Engineer: The target is an HPt domain-containing protein from Eubacteriales, possibly a single domain of it: MDSQIKAGLMAAGVDVDEALERFMGSEAMLSRFLKKFPADQGFAALTAALEAGDHEGAVNAAHTLKGLCGNLSIKPLFTGFDRQVALMRAGDWDGAAAMMPQLTEDYNRALEAILTLD

The starting design is an 83-residue minibinder: SAPSEFVERIIEGIKKKKSYEDALKMLEKAKGLIIAMVKTLDKEEREELLEQIKRALKEAKEEGNDIAADIIEKFIDIFKEGE

Predicted starting complex, target first:
Amino acid sequence: MDSQIKAGLMAAGVDVDEALERFMGSEAMLSRFLKKFPADQGFAALTAALEAGDHEGAVNAAHTLKGLCGNLSIKPLFTGFDRQVALMRAGDWDGAAAMMPQLTEDYNRALEAILTLD
Amino acid sequence: SAPSEFVERIIEGIKKKKSYEDALKMLEKAKGLIIAMVKTLDKEEREELLEQIKRALKEAKEEGNDIAADIIEKFIDIFKEGE
Repeated sequence: MDSQIKAGLMAAGVDVDEALERFMGSEAMLSRFLKKFPADQGFAALTAALEAGDHEGAVNAAHTLKGLCGNLSIKPLFTGFDRQVALMRAGDWDGAAAMMPQLTEDYNRALEAILTLD
Repeated sequence: SAPSEFVERIIEGIKKKKSYEDALKMLEKAKGLIIAMVKTLDKEEREELLEQIKRALKEAKEEGNDIAADIIEKFIDIFKEGE
């Protein structure tokens, strides 16, 4: 992996070393999965579900995003979605919605760094 | 292929572990990624990778490596969960 690309991913919150360990040292597999992140529709689905009051859809989207970000070691997003799911399951929908500005900022930062892989 | 290389790395890691617990922990750490990878594959790719894993199972049994054989069977189960 290009050292400038690795540094950019790490600055955006991707723990590249942890992710590589999970991918058994396969940079090719890590890159393959990172390149699929921009096409993932989960964040758009989460946003739409919260705006529509679709609580089941929102918890499903957030939980799926937590798993995705955990697999890729995108730590700010993993932590954020983990917390958001906990709020949703506790019935704190206002708290879950209040997290969206920060999650959006973290998501866009990760997305921008990942797009440099192309 | 990147999926084939990943599968081979998992198999090699399983065979190198000296304890059942360490081999199981390694496989469980990769479980989510195995399932995610399988969902990205077409039918021919799935069949080829599954055959690669089954060949490794046969080798482990022939070598008398009971730990590896048992953990590779669990790897097959996880692979099928992703189908």

Where does it sit?

Analyst: All structures and binding effects here are predicted by computer, not measured. The site includes the target's helical residues E21, R22, F23, A28, M29, R32, F33, K36 and N71, plus a loop of M24, G25 and S26. The binder meets it with two helices. From helix 1, F6 rests against the target's F23, M24 and M29, while E5 and R9 hydrogen-bond to the loop. From helix 2, L33, A36 and M37 add nonpolar contacts, and K29 forms a salt bridge with the target's E21.

Engineer: With that as the baseline, what does E5L do?

Analyst: Predicted affinity falls sharply. The binder's E5, in helix 1, hydrogen-bonds to the target's S26, which a leucine side chain cannot do. The variant has no reliable predicted pose, so blaming that lost bond is only an inference.

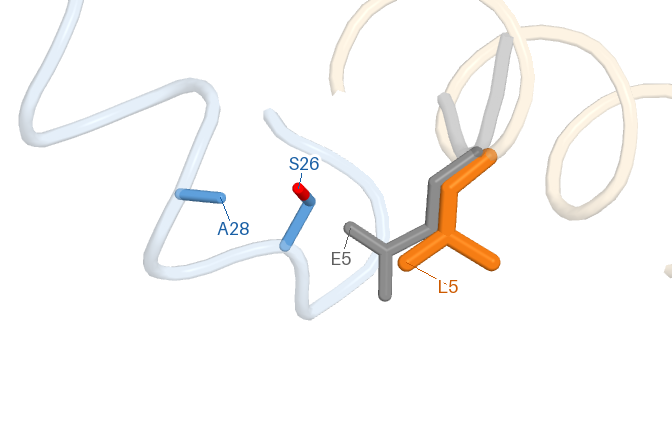
E5L near the target's S26 and A28, with the old side chain in gray, the new one in orange and target residues in blue. In every panel, a dashed line is a polar contact in that particular model; the discussion ignores those that don't recur across predictions.

Engineer: What about M37W, in helix 2?

Analyst: It is predicted to bind more weakly. The binder's methionine lies against the target's M29 and F33. A rigid indole may not fit where that flexible chain does, although the modelled complex is too uncertain to show a clash.

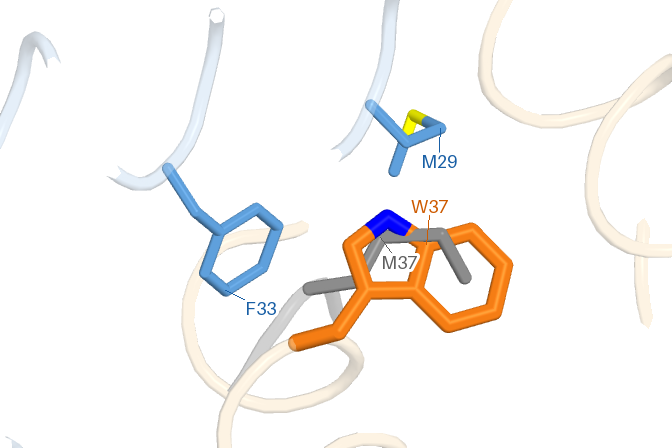
M37W beside the target's M29 and F33.

Engineer: And its neighbor, with A36N?

Analyst: That is predicted to be strongly deleterious. The binder's A36 sets its methyl group against the target's F33. Asparagine is larger and polar, probably a poor partner for that ring, but the variant cannot be placed with confidence.

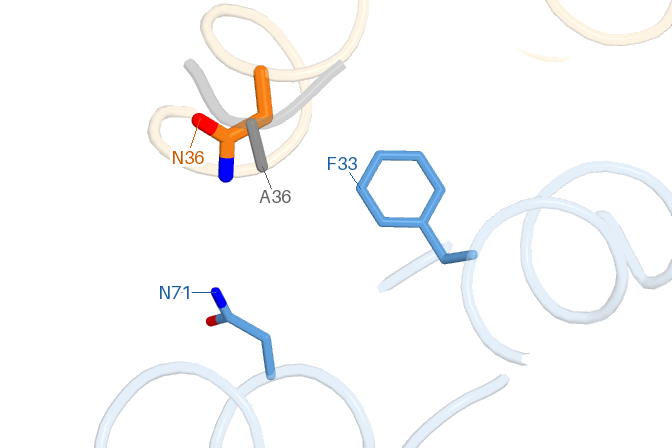
A36N with the target's F33 and N71.

Engineer: How does I10T fare?

Analyst: Predicted affinity rises, and this becomes the baseline. In helix 1, I10 only grazes the target's M24, whereas threonine packs against it. Elsewhere, the binder's L33 trades contact with the target's N71 for F33, and the binder's T40 stops resting on the target's K36. The smaller side chain may let the helices settle differently on the site.

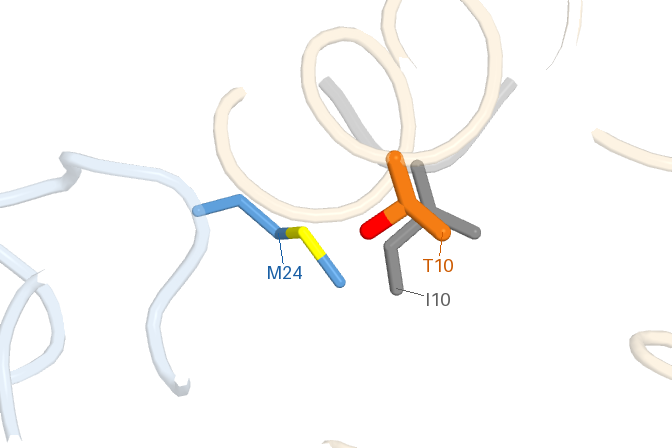
I10T next to the target's M24.

Engineer: What happens with F6W?

Analyst: It is expected to hurt badly. Tryptophan keeps the phenylalanine's contacts with the target's F23, M24 and M29 and adds a hydrogen bond to the backbone of the target's R22. Helix 2 gains contacts too. But along helix 1, E5 loses its bond to the target's S26, R9 stops packing on that serine, and T10 leaves the target's M24. The bigger ring seems to disturb how this helix lies against the loop.

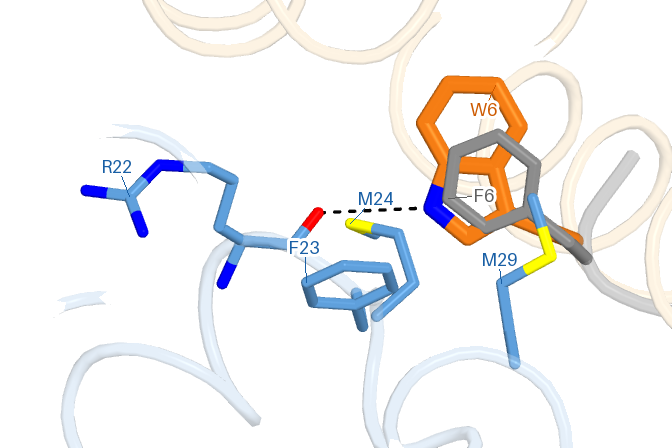
F6W among the target's R22, F23, M24 and M29.

Engineer: Back at position 36, what does A36L give?

Analyst: This variant is predicted to bind more weakly. Leucine touches the target's F33 just as alanine does, with no new partner to show for its bulk. Since a nonpolar replacement also loses ground, size probably matters here as well as polarity.

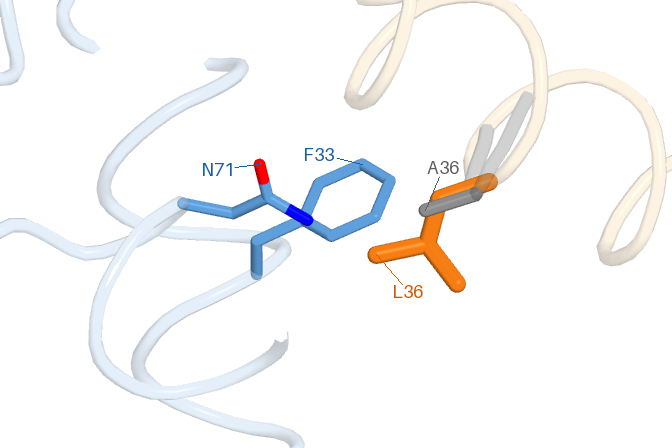
A36L alongside the target's F33 and N71.

Engineer: What is the prediction for A30S?

Analyst: The mutation is predicted to be beneficial, so it joins the baseline. The binder's A30, in helix 2, hardly reaches the target's R22 and M24. Serine adds a hydroxyl that hydrogen-bonds to the backbone of R22, and the backbone of the binder's G32 gains a bond to the target's N71. Either could contribute, at little cost in space.

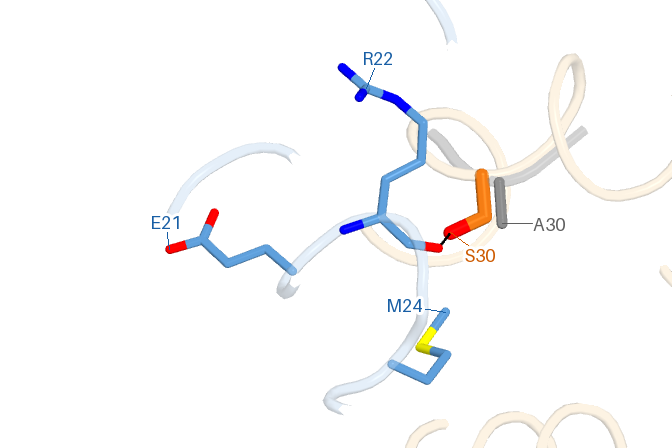
A30S near the target's E21, R22 and M24.

Engineer: And A2I, at the start of helix 1?

Analyst: It is expected to help, and it is carried forward. In the current baseline, A2 touches only the target's M29, while isoleucine covers both A28 and M29. A larger hydrophobic group plausibly buries more of that nonpolar patch.

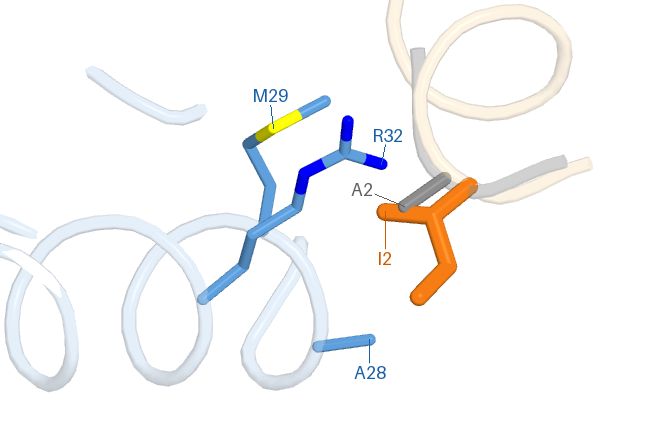
A2I with the target's A28, M29 and R32.

Engineer: What does P3E do next door?

Analyst: It is predicted to be neutral, so proline stays. The binder's P3 leans on the target's M29 and R32, and glutamate exchanges that packing for a salt bridge with R32. The binder's I2 also reaches that arginine, while its A36 loses the target's F33. The gains and losses appear to cancel.

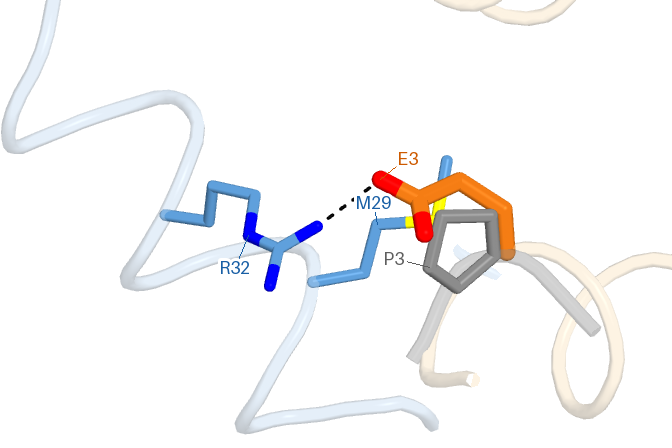
P3E beside the target's M29 and R32.

Engineer: How about R9D?

Analyst: Predicted affinity falls steeply. The binder's R9 lies along the target's M24 and S26 and hydrogen-bonds to the backbone of M24. Aspartate is much shorter, oppositely charged and unable to donate such a bond. Those are likely causes, though no dependable pose emerges.

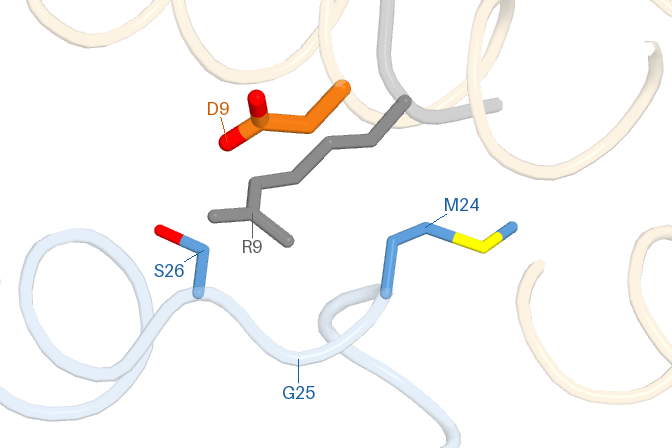
R9D at the target's M24, G25 and S26.

Engineer: And R9Y at the same position?

Analyst: Tyrosine is also predicted to be highly deleterious, again with an uncertain placement. It carries no charge, so aspartate's negative charge cannot be the whole story. Arginine's combination of reach, flexibility and hydrogen-bond donors probably suits this loop in a way neither replacement matches.

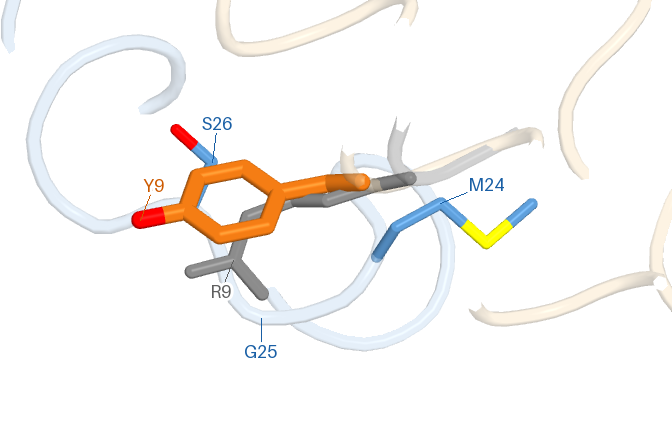
R9Y by the target's M24, G25 and S26.

Engineer: What comes of G32R, in helix 2?

Analyst: The variant is predicted to bind more weakly. The binder's G32 hydrogen-bonds through its backbone to the target's N71. Arginine gives that up and instead rests on the target's G67, bonding to its backbone. Having no side chain may be what allows the close approach to N71.

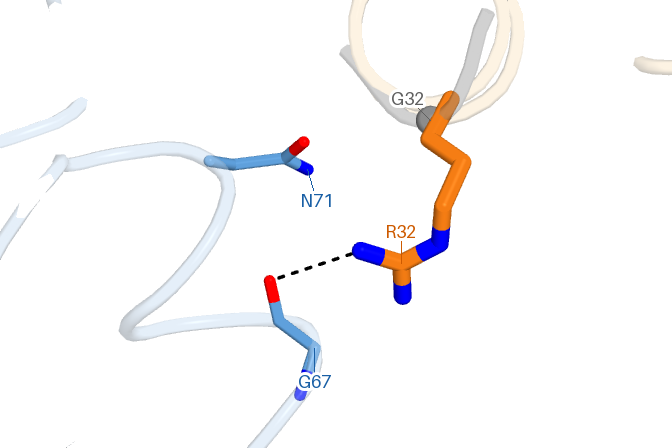
G32R with the target's G67 and N71.

Engineer: What if position 30 reverts, with S30A?

Analyst: Predicted affinity is essentially unchanged, and the baseline keeps serine. Alanine loses the bond to the backbone of the target's R22 and again just brushes R22 and M24. So that bond looks dispensable now that the binder has I2. The contacts don't explain why serine's earlier advantage disappears.

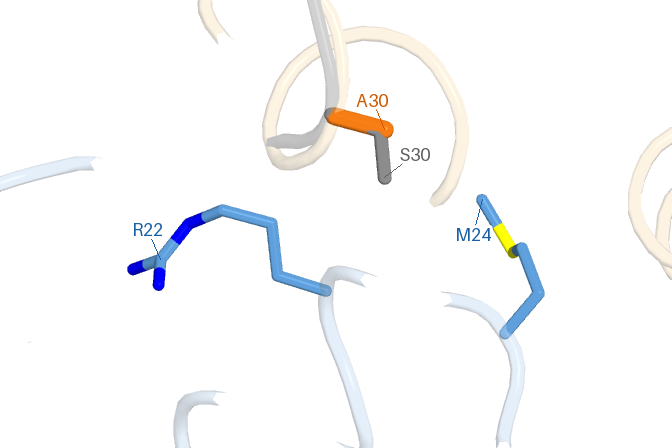
S30A next to the target's R22 and M24.

Engineer: How does M26F turn out?

Analyst: It is expected to hurt severely. The binder's M26, in helix 2, nestles against the target's M24. Phenylalanine is still hydrophobic but is wider and stiffer, which may spoil the fit. Without a trustworthy pose, that remains a guess.

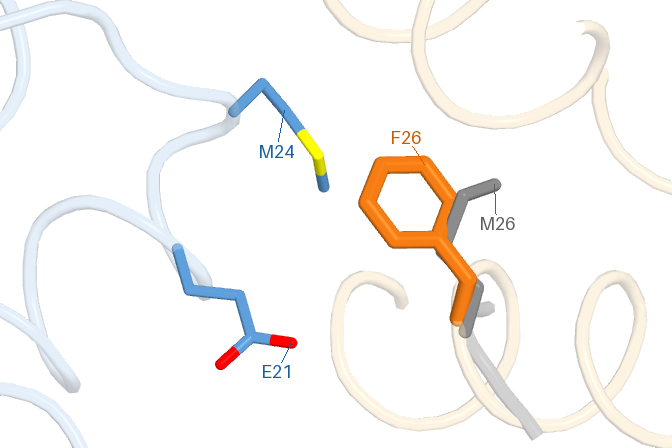
M26F near the target's E21 and M24.

Engineer: And I2T?

Analyst: This one is predicted to bind far more weakly. Threonine still touches the target's A28 and M29, but the binder's P3 loses its contact with M29. Both isoleucine and threonine are beta-branched, so the smaller nonpolar surface and added hydroxyl are the likely problems on this hydrophobic patch.

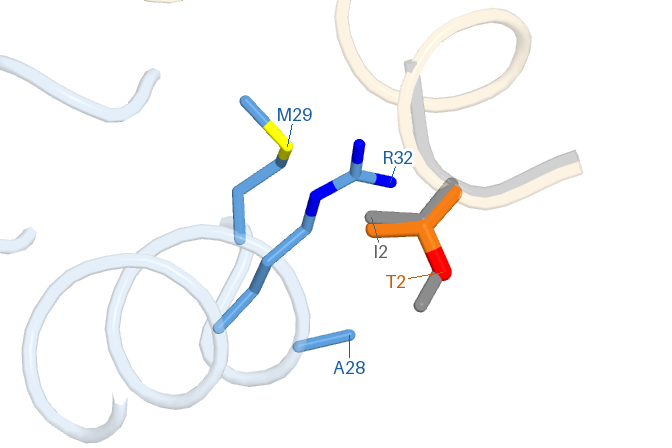
I2T with the target's A28, M29 and R32.

Engineer: What does S30N do?

Analyst: Predicted affinity falls a long way, and the binding mode becomes uncertain. The binder's serine bonds to the backbone of the target's R22, but alanine manages without that bond, so losing it is an unlikely explanation. More plausibly, asparagine is too large for the space.

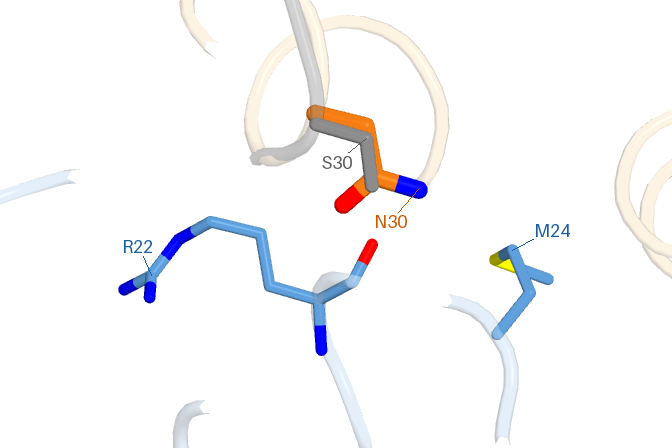
S30N beside the target's R22 and M24.

Engineer: What about A36T?

Analyst: It is predicted to be deleterious. Threonine keeps alanine's contact with the target's F33 and adds a hydrogen bond to the target's N71, yet over in helix 1 the binder's P3 comes away from the target's M29 and R32. Asparagine, leucine and threonine are all bigger than alanine, which suggests that extra volume here shifts the binder out of position.

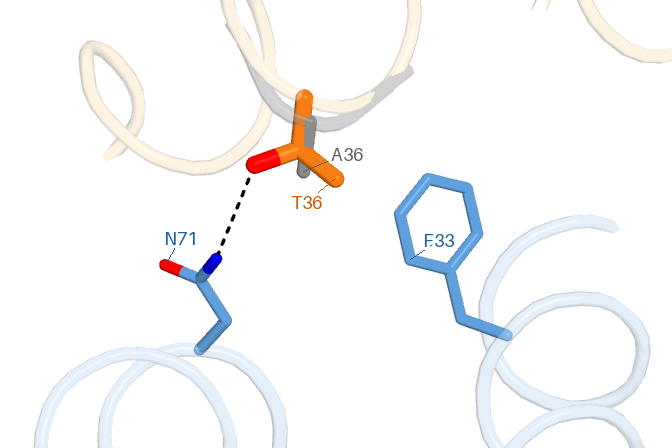
A36T with the target's F33 and N71.

Engineer: How does L33V fare?

Analyst: It is predicted to bind more tightly and becomes the baseline. The binder's L33 packs against the target's R22, F23 and F33, with a backbone hydrogen bond to N71. Valine keeps R22 and F23, gives up F33, and packs against N71 instead of bonding to it. The contacts alone don't account for the gain, though a shorter side chain may seat helix 2 more snugly.

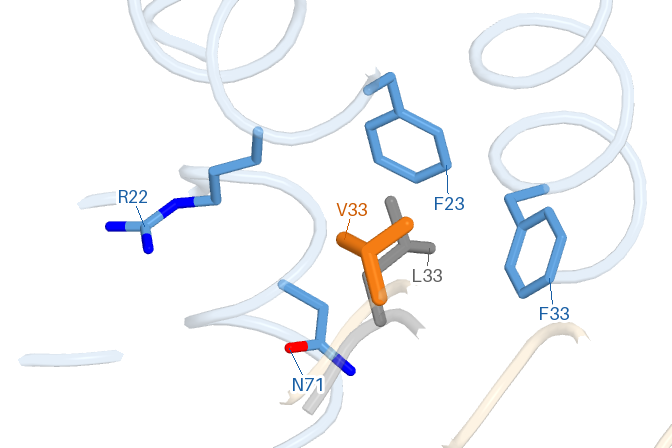
L33V among the target's R22, F23, F33 and N71.

Engineer: And E47K, in helix 3?

Analyst: The charge reversal is predicted to be neutral and is not kept. Neither glutamate nor lysine makes lasting contact with the target from this position, which fits the lack of effect.

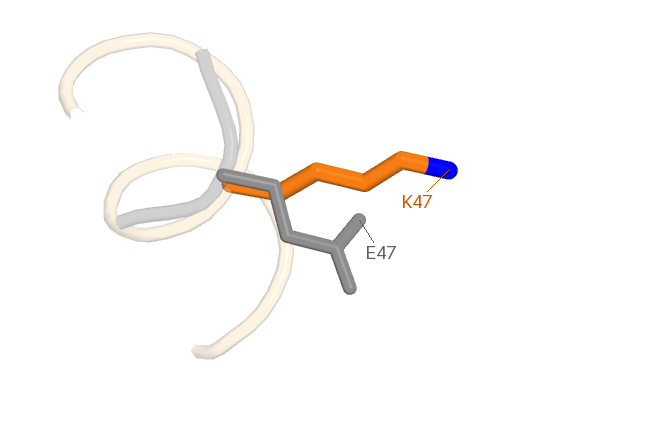
E47K, with no target residue close enough to be drawn.

Engineer: Which design comes out best overall?

Analyst: The one carrying A2I+I10T+A30S+L33V. It is predicted to bind far more tightly than the starting design, and its modelled interface is confident. Its sequence is: SIPSEFVERTIEGIKKKKSYEDALKMLEKSKGVIIAMVKTLDKEEREELLEQIKRALKEAKEEGNDIAADIIEKFIDIFKEGE

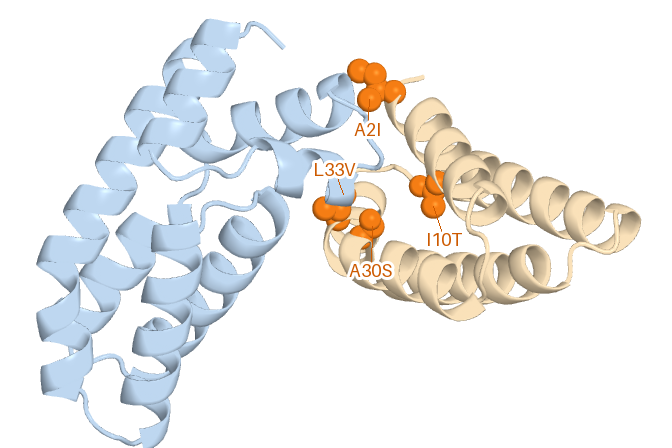
The whole final complex, with the target in pale blue, the binder in pale orange and the side chains that differ from the start as orange spheres.

Engineer: So what does this target want from a binder?

Analyst: The predictions favor closely fitted cover for the target's F23, M24, A28, M29 and F33. On binder helix 1, that means hydrophobic isoleucine at position 2, phenylalanine at 6 and compact threonine at 10, with arginine at 9 lying along the target's loop. Position 3 accepts proline or glutamate. Glutamate is favored over leucine at 5, although its bond to the target's S26 is absent from the final model.

On binder helix 2, the predictions favor flexible methionines at 26 and 37 and small residues between them: serine or alanine at 30, glycine at 32, valine at 33 and alanine at 36. The binder's K29 keeps its salt bridge with the target's E21, but no variant tests its value.

They disfavor larger rings at binder positions 6, 26 and 37, extra bulk at 30, 32 and 36, threonine at 2, and aspartate or tyrosine at 9. A new hydrogen bond is not enough on its own: F6W, G32R and A36T each make one while losing existing contacts, and each is predicted to bind more weakly.